# Designing a nanobody against a succinyltransferase-like protein

Target, a succinyltransferase-like protein from Pseudomonadota: MRFISAFKNKIAITCKNMRGRNNVRSTHVSTKAIGASIGIETLYETHVDSESRIGSYTYIGEHTNITKSNIGRFCSIANNVSIGQGEHVLDHISTSSIFYKTPWKTLTQHDCNIESDVWIGVDAVILRGVNVGFGAVIAANAVVTKDVPPFAIVGGVPARLIRYRFSADDQNLILASRWWEHEHHEAKSIIQQLEVNISRSKQ

Starting nanobody, numbered sequentially along its chain: EVQLVESGGGVVQPGGSLRLSCVASRIDVSRRSMAWYRQTPGNQRDWLATILIFGQLVYADSVKGRFTVSRDNAKNTVYLQMNSLRPEDTALYYCRDGFGFYWGQGTLVTVSS

Co-folded model of the target and the binder:
């Protein structure tokens, strides 16, 4: 039965790749998570469950595990990343999920959201219940236990702020453009204009 | 299942005001960017306003100064306050989540004498 299910999912992935110009190479990515998104790329052995969503133009490396999480557009997620894995209840007598009435619901009851244009380095862990803001960077091997503001670069275990990518004024200009809400060609044009405008304001 | 339900549309005279509501279920509006769009017959949906996850507000030039986005986290609701309404504001108004995965059904606003 596992062989037949893997074969059926491979066919469904092939259809999504053709229709959306996607390059999803893993058979462990749910077609529900792809949805109507286009330009997605994933490498082999990456798992994305059916309650997750992946935005257009997002890249996901190999051996990455994404559970019940929303992933924005234009993200770059490296190899061996864990996003939104199950979280056990700590204030019960036992931490074992064998005692949960509804283990999946309990383990995944908090949101996990990765906004657009996020770069997540290799071997990073994003805990359940975390929001990673637009344009943030998660350093390799970081363990993210709390929300990450837009454009923040964080690293370490537990992850801490290293710096911001842009000044507050430049962050506002970039966010106001909504460049990531456009298709690739238009997004590129808006980015090029932003680069000119931000460079001039610093003269 | 995520649902976004708009309400508050109706008929109003030019210069009037309306407040639209978008009630969300199965997502937390306090921890997600939310946006408003509108659509006239035969046209694509036009973006109007966004409230970003950390509270920043962004408006389209056509509504800047007349429309205000806000949210009430206790009610899991996003609002669009529309003032100084014009006949060209007549449209079907939609709420959308910031990831772009979910749309509401829309609420009709008609601005006419």
């Amino acid at each position: 039965m596992r062989f037949i299910s893997a074969f059926k999912n491979k066919i469904a992935i092939t259809c999504k790749n053709m229709r959306g110009r996607n390059n999803v190479r893993s058979t462990h990515v749910s077609t529900k998570a792809i949805g109507a998104s286009i330009g997605i790329e994933t490498l082999y052995e990456t798992h994305v469950d059916s309650e997750s969503r992946i935005g257009s133009y997002t890249y996901i490396g190999e051996h990455t595990n994404i559970t019940k999480s929303n992933i924005g557009r234009f993200c770059s997620i490296a190899n061996n990343v864990s996003i939104g894995q199950g979280e056990h209840v700590l204030d019960h007598i036992s931490t074992s999920s064998i005692f949960y009435k509804t283990p999946w619901k309990t383990l995944t009851q908090h949101d996990c959201n990765i906004e657009s244009d996020v770069w997540i380095g290799v071997d990073a862990v994003i805990l359940r219940g975390v929001n990673v803001g637009f344009g943030a960077v998660i350093a390799a091997n970081a363990v993210v236990t709390k929300d990450v503001p837009p454009f923040a670069i964080v690293g370490g275990v537990p992850a801490r702020l290293i710096r911001y990518r842009f000044s507050a004024d430049d962050q506002n200009l970039i966010l106001a453009s909504r460049w990531w809400e456009h298709e690739h060609h238009e997004a590129k044009s808006i980015i090029q204009q932003l680069e000119v405008n931000i460079s001039r304001s610093k003269q | 299942e995520v649902q976004l339900v708009e309400s508050g549309g109706g008929v109003v005279q030019p210069g009037g005001s309306l407040r639209l509501s978008c009630v969300a279920s199965r997502i937390d509006v306090s921890r997600r960017s939310m946006a408003w769009y509108r659509q006239t017959p035969g046209n694509q949906r036009d973006w109007l306003a966004t409230i970003l996850i950390f509270g920043q507000l962004v408006y389209a030039d056509s509504v800047k100064g007349r429309f205000t986005v806000s949210r009430d986290n206790a009610k899991n609701t996003v609002y669009l306050q529309m003032n100084s309404l014009r006949p060209e504001d007549t449209a079907l108004y939609y709420c959308r989540d910031g990831f772009g995965f979910y749309w509401g059904q829309g609420t009709l606003v008609t601005v006419s004498s």

All structures and effects on binding were computed, and none was measured by experiment.

## The CDR1 edge and other contact points

In trial 1, the predicted effect of R31W on binding was strongly unfavorable. In the binder's CDR1, R31 had formed a salt bridge with target D147, hydrogen-bonded to the backbone of G129 and rested against N131. The variant could not be placed reliably on the target. A rigid, bulky ring may have fitted poorly where a flexible, charged chain had lain.

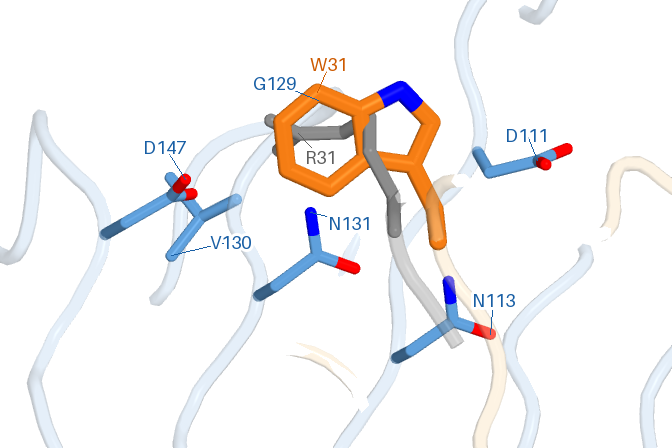
R31W near target G129, N131 and D147, with the old side chain gray, the new one orange and target residues blue. The close-ups each come from a single predicted structure, whose polar contacts are dashed; the text counts only contacts that most of the models share.

Given V58D/F101L in trial 2, the binder was expected to bind far worse than the parent sequence. V58 in CDR2 had touched target A176, and F101 in CDR3 had lain against target R53, I54 and G55. No dependable binding geometry emerged, and the loss could not be assigned to either substitution.

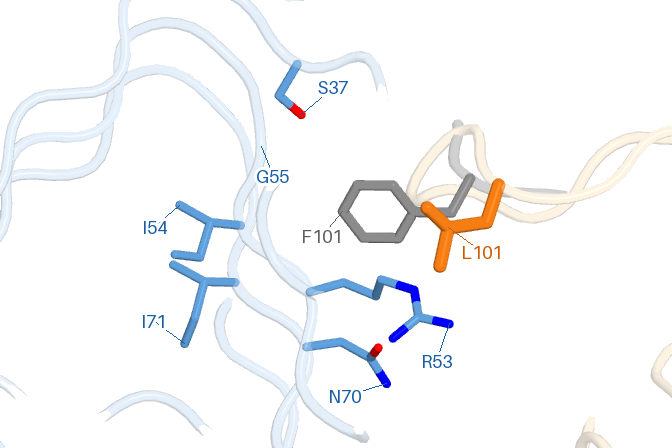
F101L beside target R53, I54 and G55.

Incorporating R31Y/R96K in trial 3 reduced predicted affinity. Y31 stayed against target N131 and gained a backbone hydrogen bond to N113, but lost the links to D147 and G129. K96 in CDR3 only grazed target E181, where the arginine had made no lasting contact. The contacts pointed toward position 31, although the pairing left that uncertain.

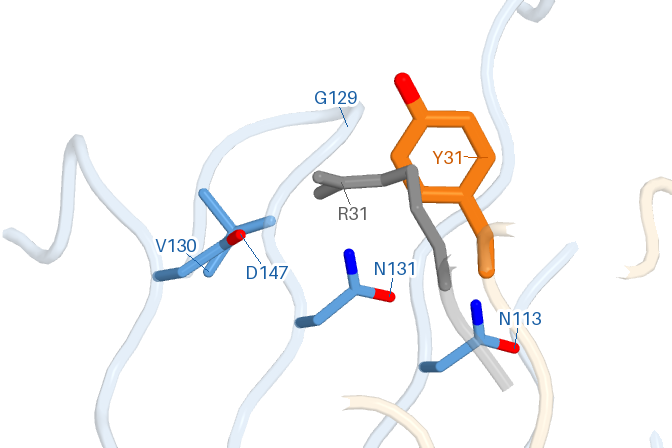
R31Y among target N113, G129, N131 and D147.

With G98R in place in trial 4, the modelled binder appeared to match the parent sequence. The CDR3 glycine had only brushed target E181, whereas arginine formed a salt bridge with it but also approached the positive target R73. Attraction and repulsion may have offset each other amid other contact changes, and the substitution was not kept.

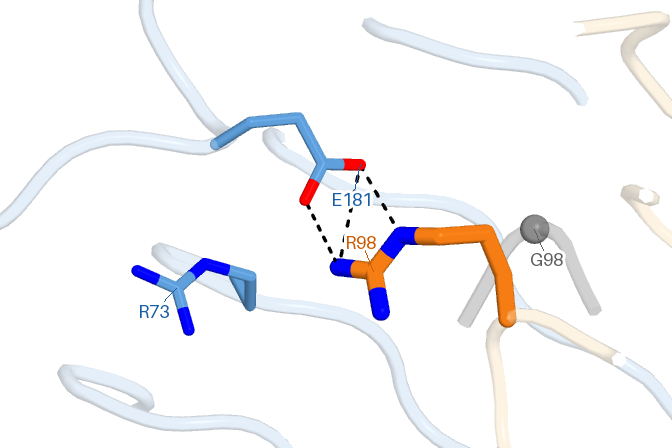
G98R with target R73 and E181.

In trial 5, the computed effect of R31I/Y102A was strongly unfavorable, and the complex had no trustworthy arrangement. Isoleucine could not reproduce the polar side-chain contacts of R31, while alanine removed a CDR3 ring that had only skimmed target R53. Neither substitution was tested alone.

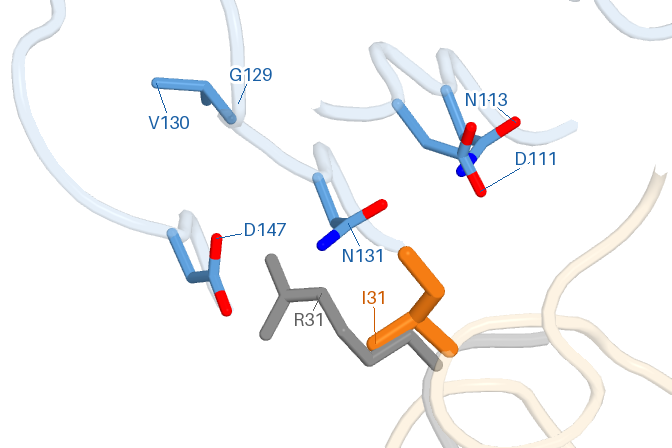
R31I near target G129, N131 and D147.

## Along the CDR3 loop

Given Y102Q in trial 6, the binder was predicted to bind better, and this variant became the parent sequence. Glutamine gave up the tyrosine's marginal contact with target R53 and made no stable one of its own. Elsewhere, binder I53 gained a backbone hydrogen bond to target E115, so the benefit may have been indirect.

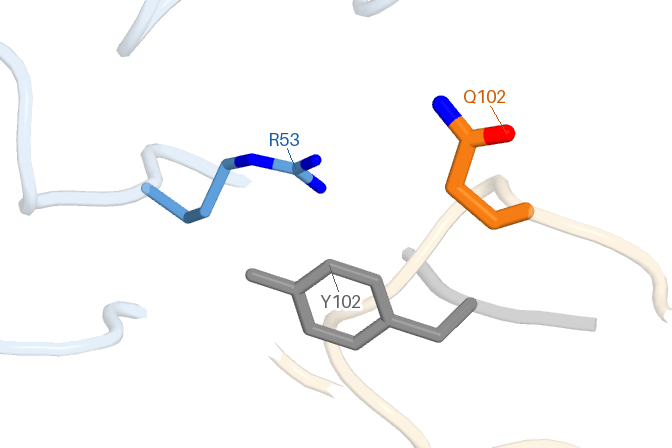
Y102Q beside target R53.

Incorporating G100K in trial 7 left predicted affinity essentially unchanged. Neither glycine nor lysine engaged the target consistently, suggesting that this position lay outside the working interface. The parent sequence was retained.

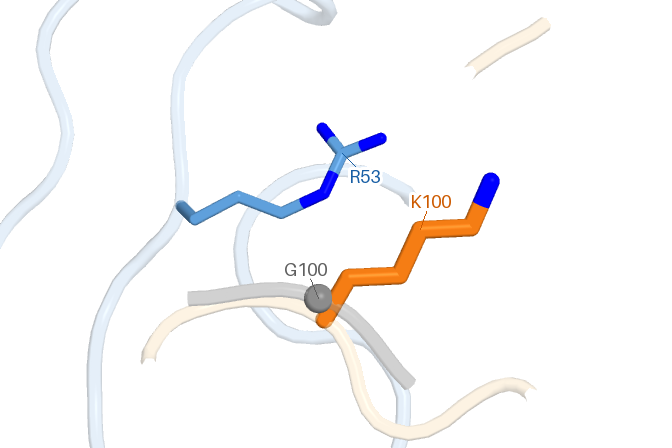
G100K near target R53.

With R31G/F101N in trial 8, the binder appeared in the prediction to equal the parent sequence, which stayed in place. G31 preserved a backbone hydrogen bond to target N113 but lost G129, N131 and the D147 salt bridge. N101 lost the phenylalanine's contacts with target A36 and R53, while binder V58 gained one with L175. Neither original side chain therefore seemed essential, and the earlier losses at position 31 may have reflected the shape of the replacements.

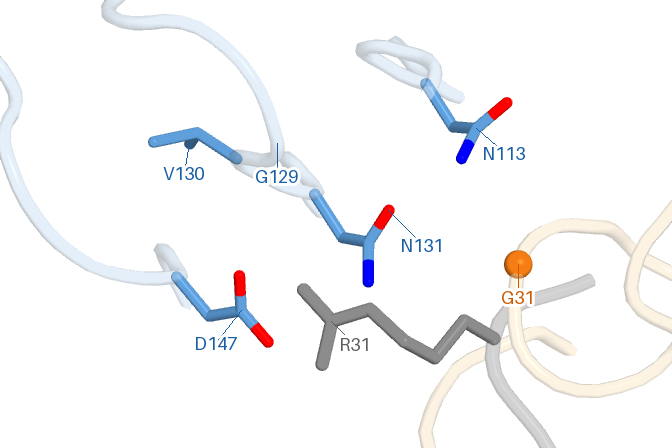
R31G with target N113, G129, N131 and D147.

In trial 9, the predicted effect of G98S was favorable, and it joined Y102Q in the parent sequence. Glycine had by then no lasting target contact, whereas serine hydrogen-bonded to target E115, a natural partner for a hydroxyl. The binder also shifted: its R32 and S33 gained hydrogen bonds to target N113 and E115, respectively, while its R31 and I53 lost backbone bonds to those residues. Both the serine's bond and the repositioning could have helped.

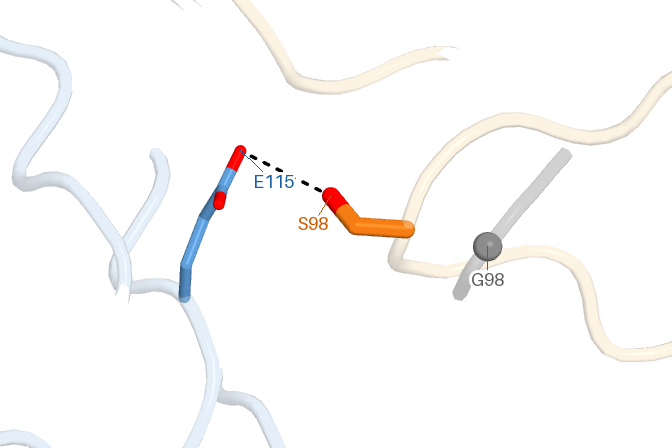
G98S beside target E115.

## CDR2 and the central contacts

Given L52D/Q56R in trial 10, the binder was expected to bind better, and both CDR2 substitutions were carried forward. L52 had rested against target P150 and L175, but aspartate only grazed P150. Q56 had scarcely reached P150, whereas the longer arginine hydrogen-bonded to Q171 and N172 on a target helix. Binder F54 gained contact with P150, and R31 regained its N113 bond as R32 and S33 lost their recent ones. The reach of R56 was a plausible explanation, but it was not isolated from D52.

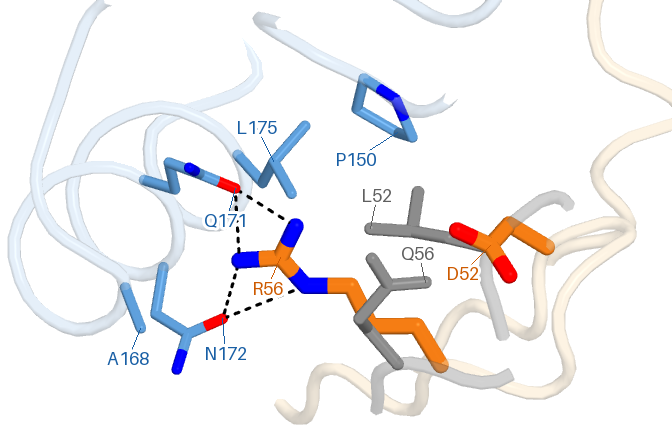
Q56R and L52D near target P150, Q171, N172 and L175.

Incorporating R31S/F99L in trial 11 did not appreciably alter predicted affinity, and neither was kept. S31 hydrogen-bonded to target N113 but lost the bonds to G129 and N131. F99 had spread across target N70, I71, G72, N113, I114 and E115, while the smaller leucine reached only N70 and N113. A new backbone bond from binder S33 to E115 may have compensated.

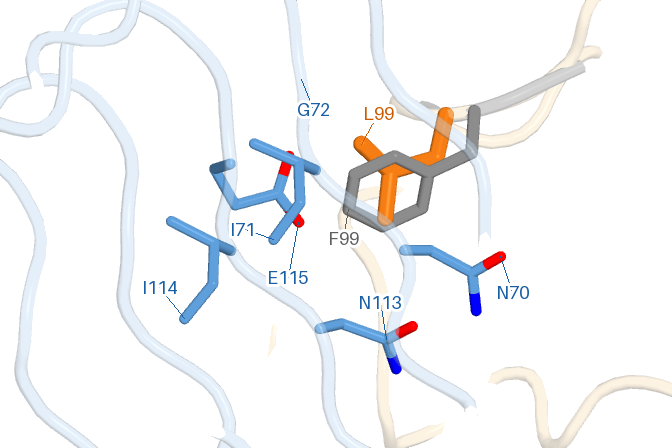
F99L against target N70 to G72 and N113 to E115.

With S98R in trial 12, the modelled binder appeared to fall far short of the parent sequence. Arginine replaced the serine's hydrogen bond to target E115 with a salt bridge, but came close to the positive target R178. It had been tolerated in trial 4, facing E181 in place of glycine. Its cost here may thus have reflected the shifted binding geometry, the nearby charge and the loss of a useful serine.

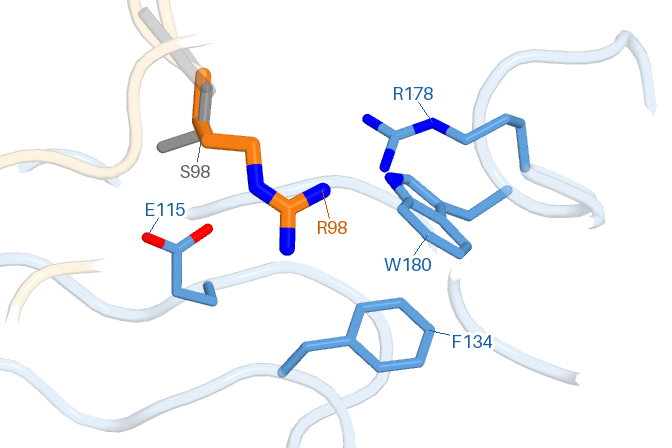
S98R with target E115 and R178.

In trial 13, the computed effect of F54L/S98R was strongly unfavorable. The binder's F54 had covered target D147, V148, P149 and P150, but leucine touched only P149. R98 again formed a salt bridge with E115, and binder R31, I53 and R56 each lost contacts. Because S98R alone had been so costly, the result did not establish a penalty for F54L.

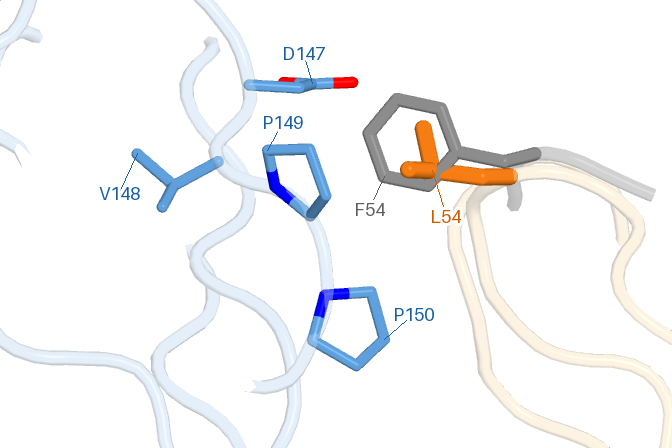
F54L against target D147, V148, P149 and P150.

Given I53L in trial 14, the binder was predicted to bind about as well as before. Leucine lay against target N131 and D147 just as isoleucine had, consistent with their similar size and hydrophobicity. The parent sequence kept I53.

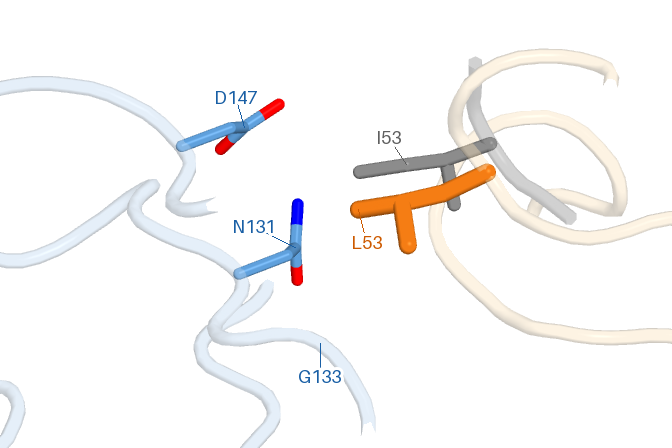
I53L beside target N131 and D147.

## The polar rim of the interface

Incorporating R31W in trial 15, now in the updated parent sequence, reduced predicted affinity. Tryptophan kept the backbone hydrogen bond to target N113 but lost those to N131 and G129. R31 no longer had its D147 salt bridge in this parent, so losing that bridge could not explain the decline. Poor accommodation of the ring fitted both tryptophan trials.

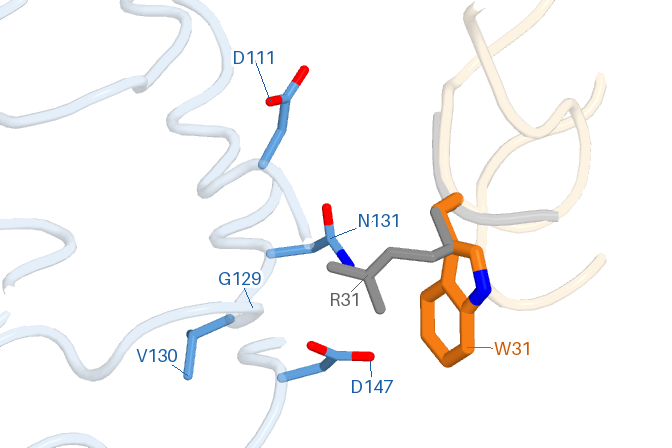
R31W near target G129, N131 and D147.

With T50E/F99L in trial 16, the binder appeared to match the parent sequence in predicted binding, and the pair was not kept. In CDR2, E50 turned the threonine's hydrogen bond to target R178 into a salt bridge. However, L99 touched only target N70, N113 and E115, and binder R32 lost its salt bridge with D111. Gains and losses may have balanced.

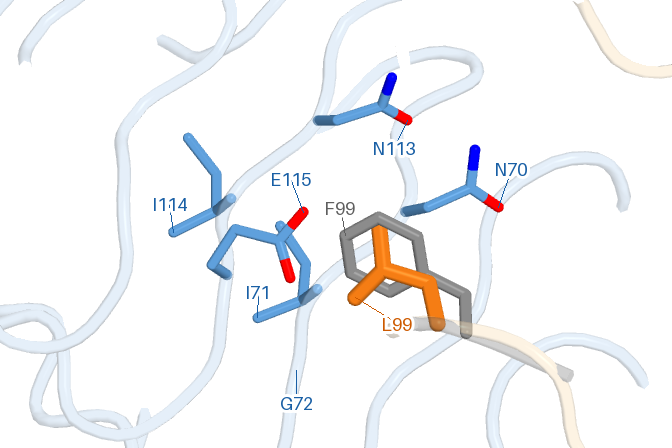
F99L beside target N70 to G72 and N113 to E115.

In trial 17, the predicted effect of R32Q/R56S was unfavorable. In CDR1, neutral Q32 lost the salt bridge with target D111 and only brushed N113 and E115. The short S56 no longer reached target Q171 or N172, and binder V58 lost contact with L175 and A176. New hydrogen bonds from binder S33 and Y37 apparently did not compensate, though the two substitutions could not be judged separately.

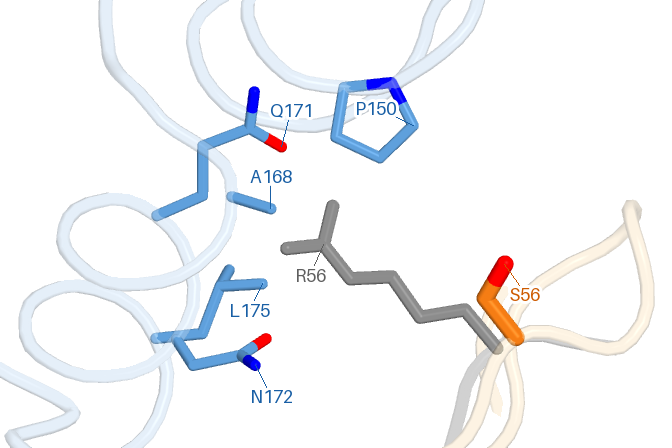
R56S near target Q171, N172 and L175.

## The whole interface

The best design was that of trial 10, carrying L52D/Q56R/G98S/Y102Q. It had a confidently modelled interface and was predicted to bind far better than the starting nanobody.

Final sequence: EVQLVESGGGVVQPGGSLRLSCVASRIDVSRRSMAWYRQTPGNQRDWLATIDIFGRLVYADSVKGRFTVSRDNAKNTVYLQMNSLRPEDTALYYCRDSFGFQWGQGTLVTVSS

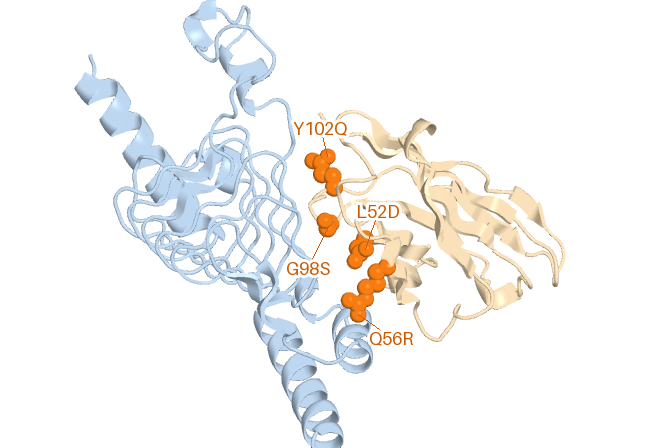
The final complex, with the target pale blue, the binder pale orange and side chains differing from the start as orange spheres.

The predictions favored a small hydrogen-bonding serine at binder position 98, facing target E115, and glutamine over tyrosine at 102. They also favored D52 together with R56, whose long polar chain reached target Q171 and N172.

Nonpolar contact came from binder F54 on target D147 to P150, F99 across N70 to G72 and N113 to E115, and V58 on L175 and A176. Leucine was tolerated at 53 and, in paired substitutions, at 99. Around these, binder R32 paired with target D111, T50 hydrogen-bonded to R178, and framework Y37 and W47 met E181 and A176/R178, respectively.

At binder position 31, the predictions favored arginine and tolerated glycine or serine in paired substitutions. They argued against tryptophan there, and less conclusively against tyrosine or isoleucine. They also disfavored arginine in place of S98, V58D combined with F101L, and removing R32 and R56 together. A new salt bridge was not by itself enough to improve predicted binding to this target.